Designing a minibinder against bacterial dihydrofolate reductase

Target, bacterial dihydrofolate reductase: MTLSLIVAVSKNGFIGKDGSLPWQISEDLKRFRKITSNSVVIMGKNTFLSIGKPLPNRENIVVSTTLKSADGCKVDRSLEEAINSSKENFPNKDIFLIGGYAIYKNGEIFADTLYLTKVDIEVEGDVRLPDFDWESWKEMEREDFFDEGSGINCALIKYAKSP

Starting binder: QETVEQLFRRYLNRFLALAGGNGQYYIVDELERLREEVAGLSPEEQERAYEEAYERFRRELERQ

Predicted structure:
């Protein structure tokens, strides 16, 4: 069981615009699906609203103090509560923090793995990737790929946290 | 003649246009699942499956 961050970021440091991705890169989302299938996914309220529906074949948890319920999802009041309940209820499943900003920022300290897609374009955005403690992350694997639909080059990098 | 990848991309673009660019995670997840489900069927059968999924999605959006 691992606890991972998974996030895509533009060349100029953005992860979002107007509540959604500032690009359409289906090859990245195909990889996201493969990596997170049969796992627990934890997200903030705004990310849940952007996705629109629970992701199939995953345990969906929304962290919010303002939502009472979310169809097909479990709602926990804090990130730590969501992590602890996931470990208790799904001890054999990996856990992925899938956004947004606050989930990534507050989640870094709990994570042992980071999946980062570097999107080789500059975009207009309104949400940046948090300033992670990059000295604590060691690159373990790298896959360069091309998304024919958008014409954009990407790199998917897996980092492990140094002890 | 349209390839399997071109058919997938054509429907991906139709879904995203219908949703105004929202829900990319769900849309790609659903279409990748469907592509796996229809693998090996004739191109006409695959397109019918995509069209049925598109109409279901459209009806769901109209209810929202």
């Amino acid at each position: 069981m691992t606890l991972s961050l998974i996030v895509a970021v533009s060349k100029n440091g953005f992860i979002g615009k107007d509540g959604s991705l500032p690009w359409q890169i289906s090859e990245d989302l195909k990889r996201f699906r493969k990596i997170t299938s049969n796992s627990v996914v934890i997200m903030g309220k705004n990310t849940f609203l952007s996705i629109g529906k629970p992701l199939p074949n995953r345990e969906n948890i929304v962290v919010s103090t303002t939502l009472k319920s979310a169809d097909g999802c479990k709602v926990d009041r804090s990130l730590e509560e969501a992590i602890n309940s996931s470990k208790e209820n799904f001890p054999n499943k990996d856990i992925f923090l899938i956004g947004g900003y606050a989930i990534y920022k507050n989640g870094e300290i709990f994570a042992d793995t980071l999946y980062l897609t570097k999107v080789d374009i500059e975009v207009e955005g309104d949400v940046r990737l948090p300033d992670f403690d990059w000295e604590s992350w060691k690159e373990m694997e790298r896959e360069d790929f091309f998304d024919e639909g958008s014409g954009i080059n990407c790199a998917l990098i897996k980092y492990a946290k140094s002890p | 003649q349209e390839t399997v990848e071109q058919l997938f991309r054509r429907y991906l673009n139709r879904f995203l246009a219908l949703a105004g660019g929202n829900g990319q995670y769900y849309i790609v997840d659903e279409l990748e699942r469907l592509r796996e489900e229809v693998a090996g069927l004739s191109p006409e059968e695959q397109e019918r499956a995509y069209e049925e999924a598109y109409e279901r999605f459209r009806r769901e959006l109209e209810r929202q």

All structures and binding changes described here were predicted by computation, and none was observed in an experiment.

1. The first round made N22M in a loop of the binder, where N22 only grazed target S20 and S50. Relative to the starting design, which served as the template, the mutation was predicted to be highly detrimental to binding. M22 grazed the same residues, so the contacts did not explain the loss.

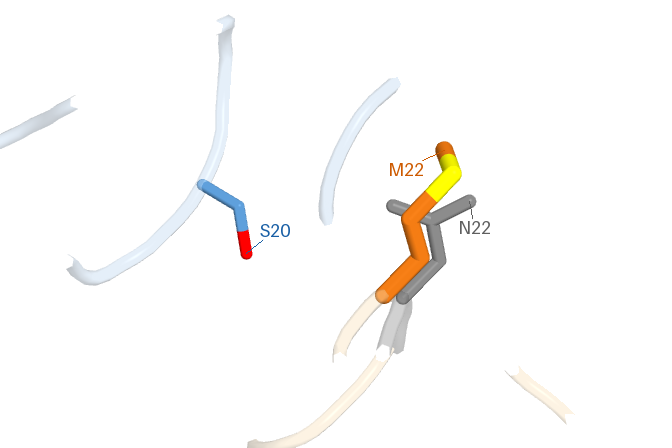
N22M near target S20, with the old side chain in gray, the new one in orange and target residues in blue. Only one of the repeated predictions is pictured each time, with dashes for its possible hydrogen bonds; a bond that most other predictions lack is treated as absent in the text.

2. E36K reversed a charge in binder helix 2, where E36 formed a salt bridge with target R33. Compared with the template, the variant's predicted binding was judged far worse. It could not be placed reliably on the target, probably because lysine replaced an attraction to the arginine with a repulsion.

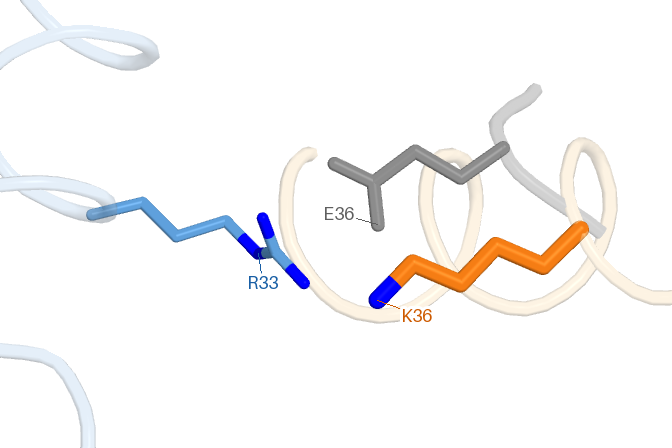
E36K beside target R33.

3. Q24R changed another helix 2 residue, which hydrogen-bonded to the backbone of target W23 and lay against the target's own Q24. After the mutation, predicted affinity was much lower. No dependable binding arrangement emerged. Glutamine's neutral amide may have fitted this backbone site in a way the longer, charged arginine could not.

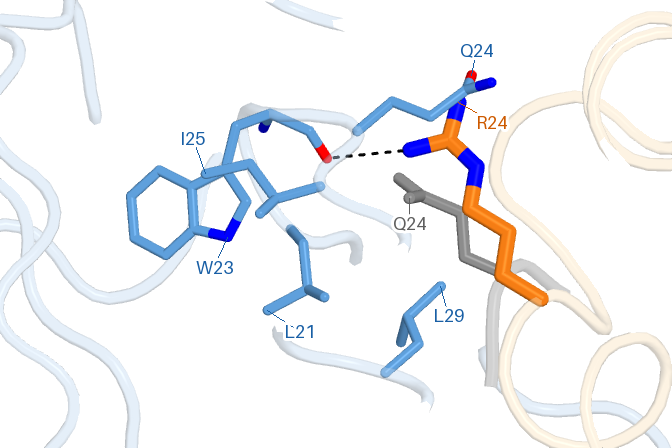
Q24R with target L21, W23, Q24, I25 and L29.

4. This round combined Q24L with Y26F in helix 2. Binder Q24 supplied the hydrogen bond to target W23, while Y26 rested against target K53 and P56. Together the mutations badly hurt predicted binding, and the model of the complex was uncertain. Leucine has no hydrogen-bonding side chain and phenylalanine lacks tyrosine's hydroxyl, so either could have contributed.

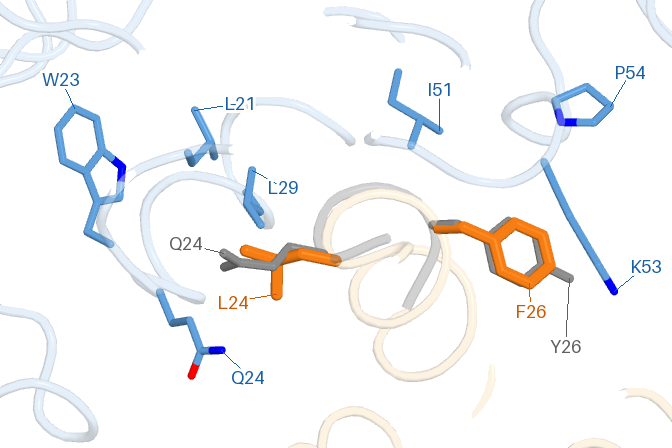
Q24L and Y26F with target L21, W23, Q24, L29, I51, K53 and P54.

5. N22R changed the binder loop residue at the fringe of target S20 and S50. The variant gave a predicted affinity gain and became the template. R22 held no consistent contact with the target, but binder F8 and V28 now touched target K30, and binder E32 formed a salt bridge with it. The benefit may have been indirect, although the contacts did not reveal why arginine helped where methionine had hurt.

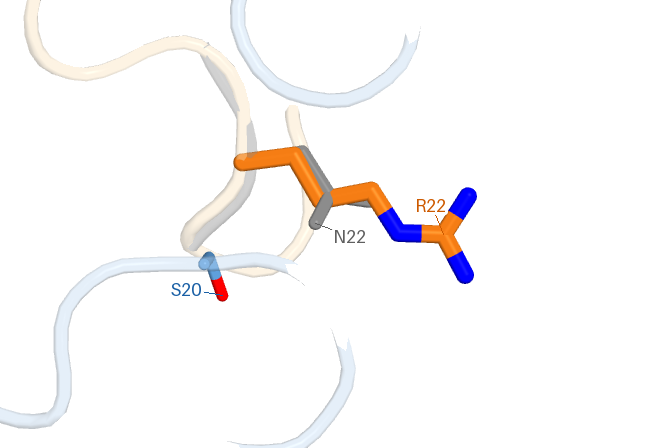
N22R near target S20.

6. Y26V put a small, branched side chain in place of the binder ring lying against target K53 and P56. Relative to the new template, it was predicted to be strongly detrimental to binding. V26 still reached K53 but lost P56. Contacts also shifted elsewhere: binder E30 gained a salt bridge with target K53, while binder G23 lost its backbone hydrogen bond to target S50. Valine was probably too short to cover the surface that tyrosine had.

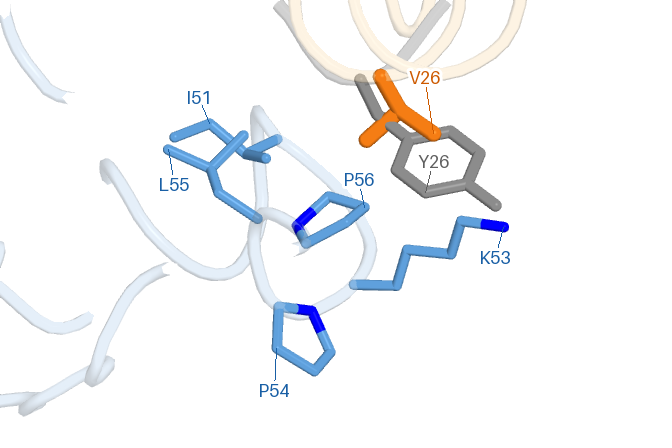
Y26V with target I51, K53, P54, L55 and P56.

7. R9N in binder helix 1 was paired with E30D in helix 2. In the template, R9 touched target G149 and E30 brushed target P56. The variant's computed binding was judged far worse. N9 hydrogen-bonded to target K30 and D30 formed a salt bridge with target K53, but binder E32 lost its hold on K30 and binder V28 left target S26. The new polar contacts apparently did not make up for those displaced.

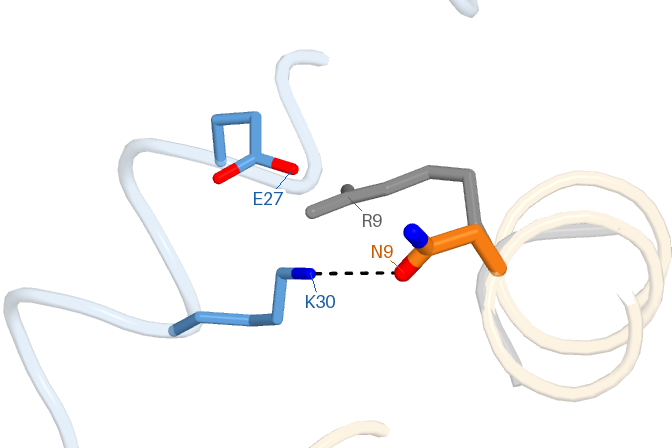
R9N with target E27 and K30, with the old binder laid onto the new pose.

8. R35Y removed a positive charge in binder helix 2 that sat close to the likewise positive target K30. After the mutation, predicted affinity was lower. Y35 found no lasting contact with the target. Relieving an apparent repulsion was not enough, and the contacts left the loss unexplained.

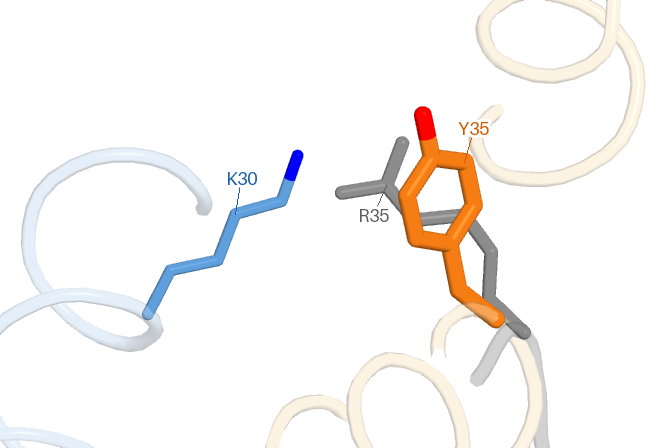
R35Y near target K30.

9. This round made R9N and V28Q. Binder R9 touched target G149, and V28 in helix 2 nestled against target S26, L29 and K30. The pair did great harm to predicted binding, leaving no trustworthy placement. A longer, polar glutamine may have suited the snug valine site poorly, but R9N had also appeared in a losing pair, so the cause remained open.

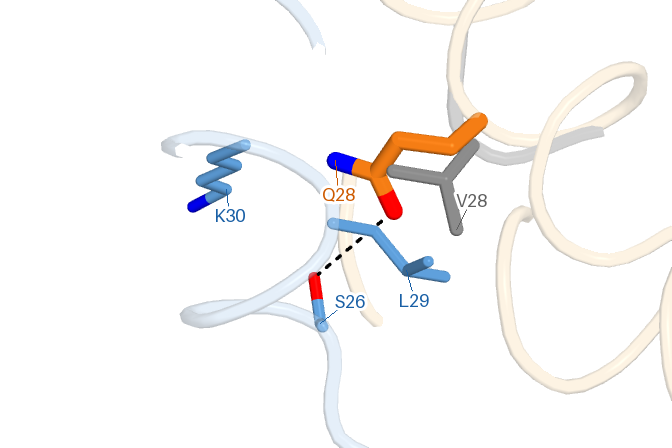
V28Q with target S26, L29 and K30.

10. R33K and R35D were made together in helix 2. Binder R33 only skimmed the target's R33, and binder R35 lay near target K30. The variant showed a large predicted affinity loss, and its position on the target was uncertain. Aspartate might have been expected to attract K30, so simple charge pairing did not account for this result.

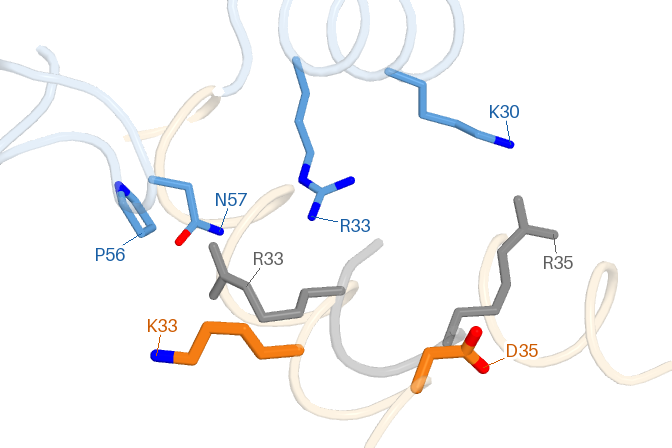
R33K and R35D with target K30, R33, P56 and N57.

11. E32R and E36R reversed two charges on binder helix 2. E32 lay against target K30 and R33 and formed a salt bridge with K30, while E36 paired with R33. The combination was predicted to be severely detrimental to binding. No reliable complex was found, most likely because the arginines faced an already positive patch, as the lysine had in round 2.

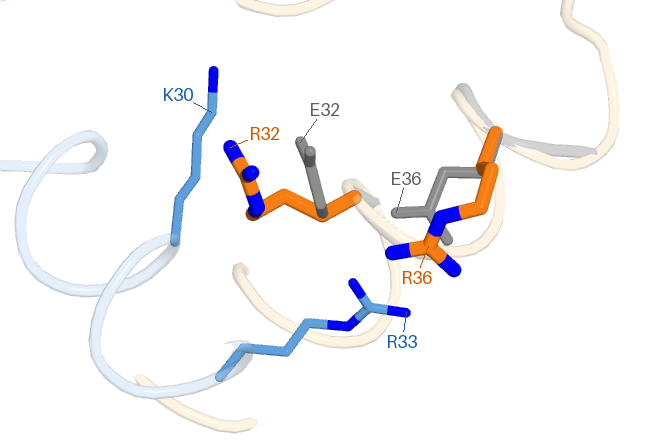
E32R and E36R with target K30 and R33, with the variant laid onto the earlier design's pose.

12. F8Q was combined with Q24L. F8, in binder helix 1, leaned on target K30, and binder Q24 hydrogen-bonded to the backbone of target W23. Against the template, the variant's modelled binding was judged far worse, with no settled placement. Losing the ring against the lysine's hydrocarbon chain, the hydrogen bond, or both could have been responsible.

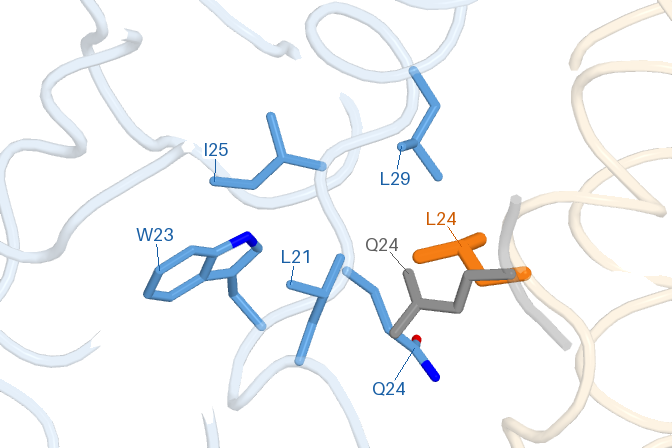
Q24L with target L21, W23, Q24, I25 and L29.

13. This round paired Q24E with E32F. Binder Q24 met target W23 and Q24, and binder E32 met target K30 and R33. After these mutations, predicted affinity was much lower, and the binding arrangement was unresolved. Glutamate keeps glutamine's shape but cannot normally donate a hydrogen bond, while phenylalanine cannot form a salt bridge. Either change was a plausible cause.

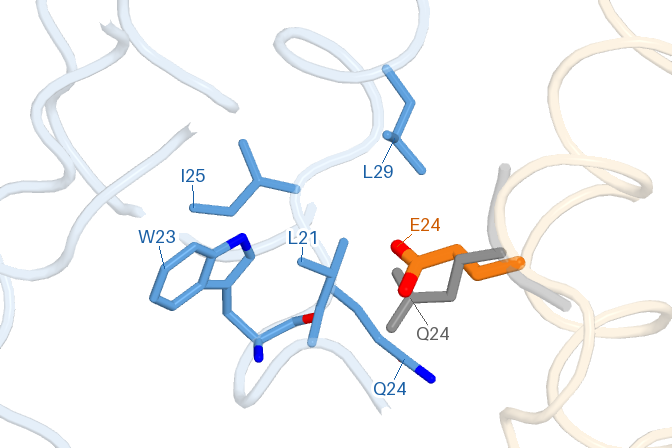
Q24E with target L21, W23, Q24, I25 and L29.

14. L12F in binder helix 1 came with E32D in helix 2. L12 just reached target S26, and E32 formed its salt bridge with target K30. The pair helped predicted binding and joined N22R in the template. F12 lay against target Q24 and S26, while D32 still touched target K30 and R33 but now formed its salt bridge with R33. Binder D29 lost its own bridge to R33, and binder G23 lost its backbone hydrogen bond to target S50. A larger ring and a retained negative charge plausibly suited these sites, but neither mutation was tested alone.

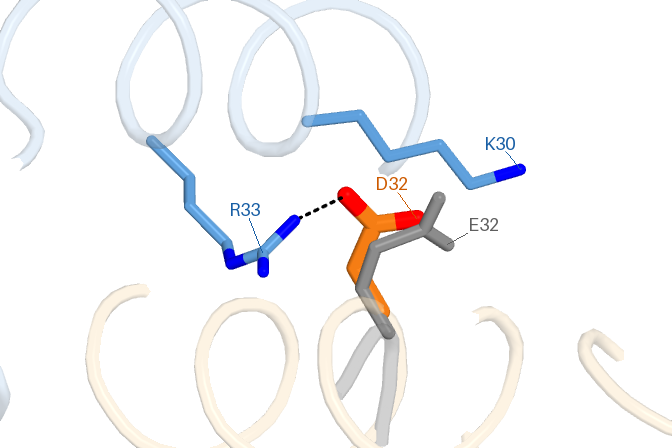
E32D with target K30 and R33.

15. F8Y was paired with E60W. Binder F8 touched target K30, and E60, in helix 3, formed a salt bridge with target K53. The variant gave a large predicted affinity loss. Y8 stayed on K30, W60 lay against target G52 and K53, and the backbone bond to target S50 returned. However, binder E5 lost a salt bridge with target K30, and binder F12 left target S26. Added aromatic contact may have been a poor exchange for the charge pairs.

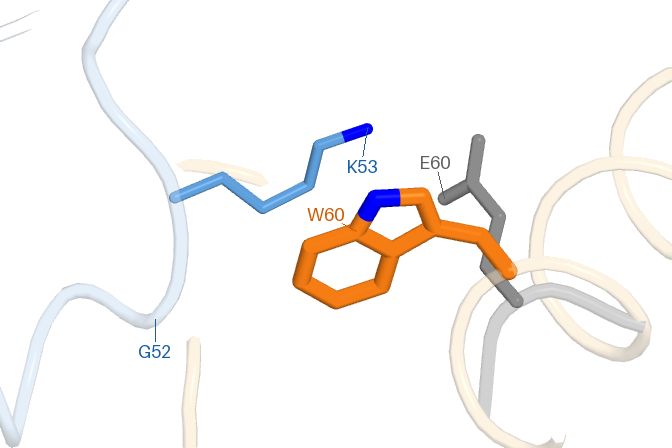
E60W with target G52 and K53.

16. This round made R9D and R33A. In the current template, binder R9 formed a salt bridge with target E148, and binder R33 lightly touched target R33, P56 and N57. The pair was predicted to be roughly neutral for binding and was not kept. D9 hydrogen-bonded to target S26 and the backbone of G149, and A33 remained peripheral. Binder D29 regained its bridge to target R33 and touched P56. These contacts may have offset the lost bridge to E148.

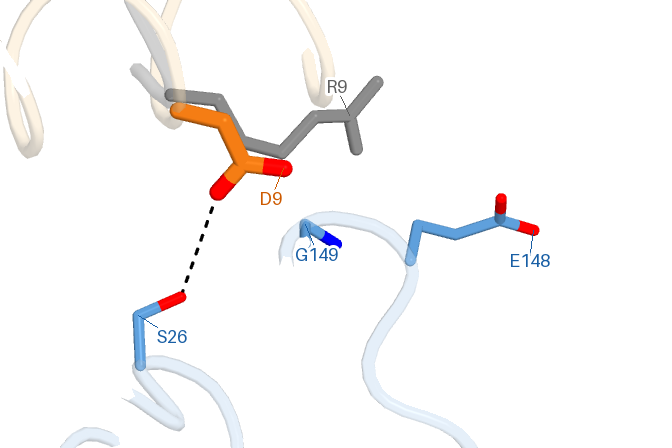
R9D with target S26, E148 and G149.

17. N13Y in binder helix 1 was combined with G23Q in the loop. N13 had no regular partner on the target, and G23 grazed target S50 and I51. The variant's predicted binding was judged about equivalent, so the template stood. Y13 touched target G149 and hydrogen-bonded to its backbone. Q23 made a backbone hydrogen bond with target S50 and lay against I51 and G52. These additions at the rim seemed to bring no net benefit.

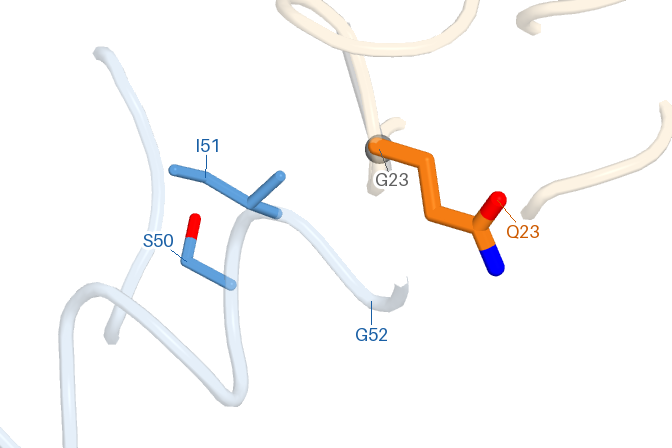
G23Q with target S50, I51 and G52.

18. L16S and Y25G shrank two binder side chains. L16, in helix 1, touched target Q24, while Y25, in helix 2, sat among target L21, L29, F32 and I51. After the mutations, predicted affinity was far lower, and no convincing complex formed. Emptying that hydrophobic pocket was a likely cause, and glycine also tends to weaken helices, though L16S may have contributed.

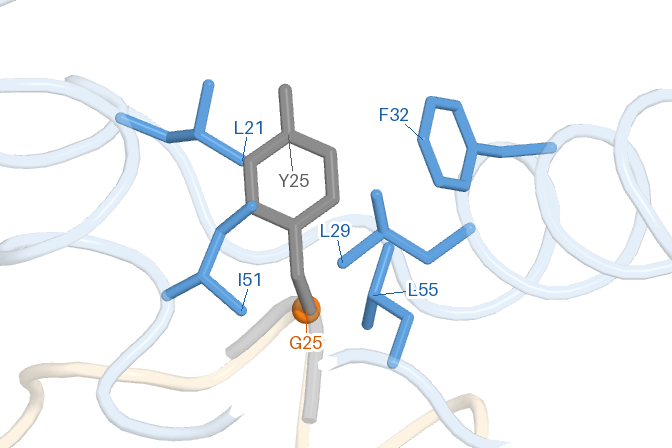
Y25G with target L21, L29, F32, I51 and L55, with the variant laid onto the earlier design's pose.

19. F8M was paired with D32W. Binder F8 rested on target K30, and binder D32 touched K30 and formed a salt bridge with target R33. The mutations greatly hurt predicted binding, and the binder's placement was unreliable. Bulky, uncharged tryptophan probably suited the positive patch poorly, but its effect could not be separated from the loss of the F8 ring.

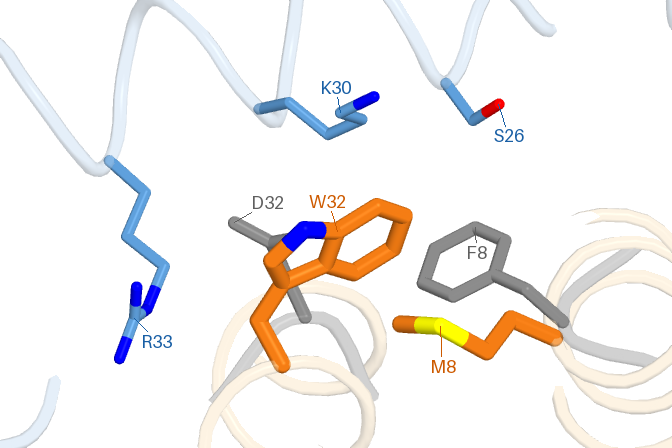
F8M and D32W with target S26, K30 and R33.

The best design carried L12F, N22R and E32D. It was predicted to bind far better than the starting design, and its interface was modelled with confidence.

Final binder: QETVEQLFRRYFNRFLALAGGRGQYYIVDELDRLREEVAGLSPEEQERAYEEAYERFRRELERQ

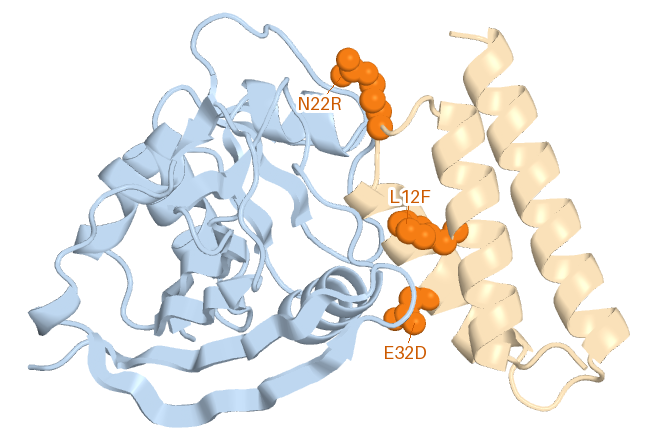
The whole final complex, with the target in pale blue, the binder in pale orange and side chains that differ from the start as orange spheres.

The predictions favored an interface built around binder helix 2. Its Y25 filled the hydrophobic pocket of target L21, L29, F32 and I51, its Y26 covered target K53 and P56, and its compact V28 fitted against target S26, L29 and K30. Binder position 24 appeared to need a neutral amide for the backbone of target W23, since every variant replacing it fared much worse. From helix 1, the hydrophobic F8, F12 and L16 covered target K30, S26 and Q24.

Around this core, the predictions favored acidic binder residues facing the target's positive ones: D32 and E36 with R33, D29 with R58, E60 with K53, and E5 with K30. Arginine was preferred at binder positions 22 and 35, although neither had a favorable direct contact to explain it.

The changes to avoid were positive charges facing target K30 and R33, aromatic replacements for the salt-bridging acids, and smaller side chains in place of the central tyrosines. Much of that evidence came from paired mutations, so it applied less firmly to individual positions. Extra contacts at the rim did not by themselves improve predicted binding.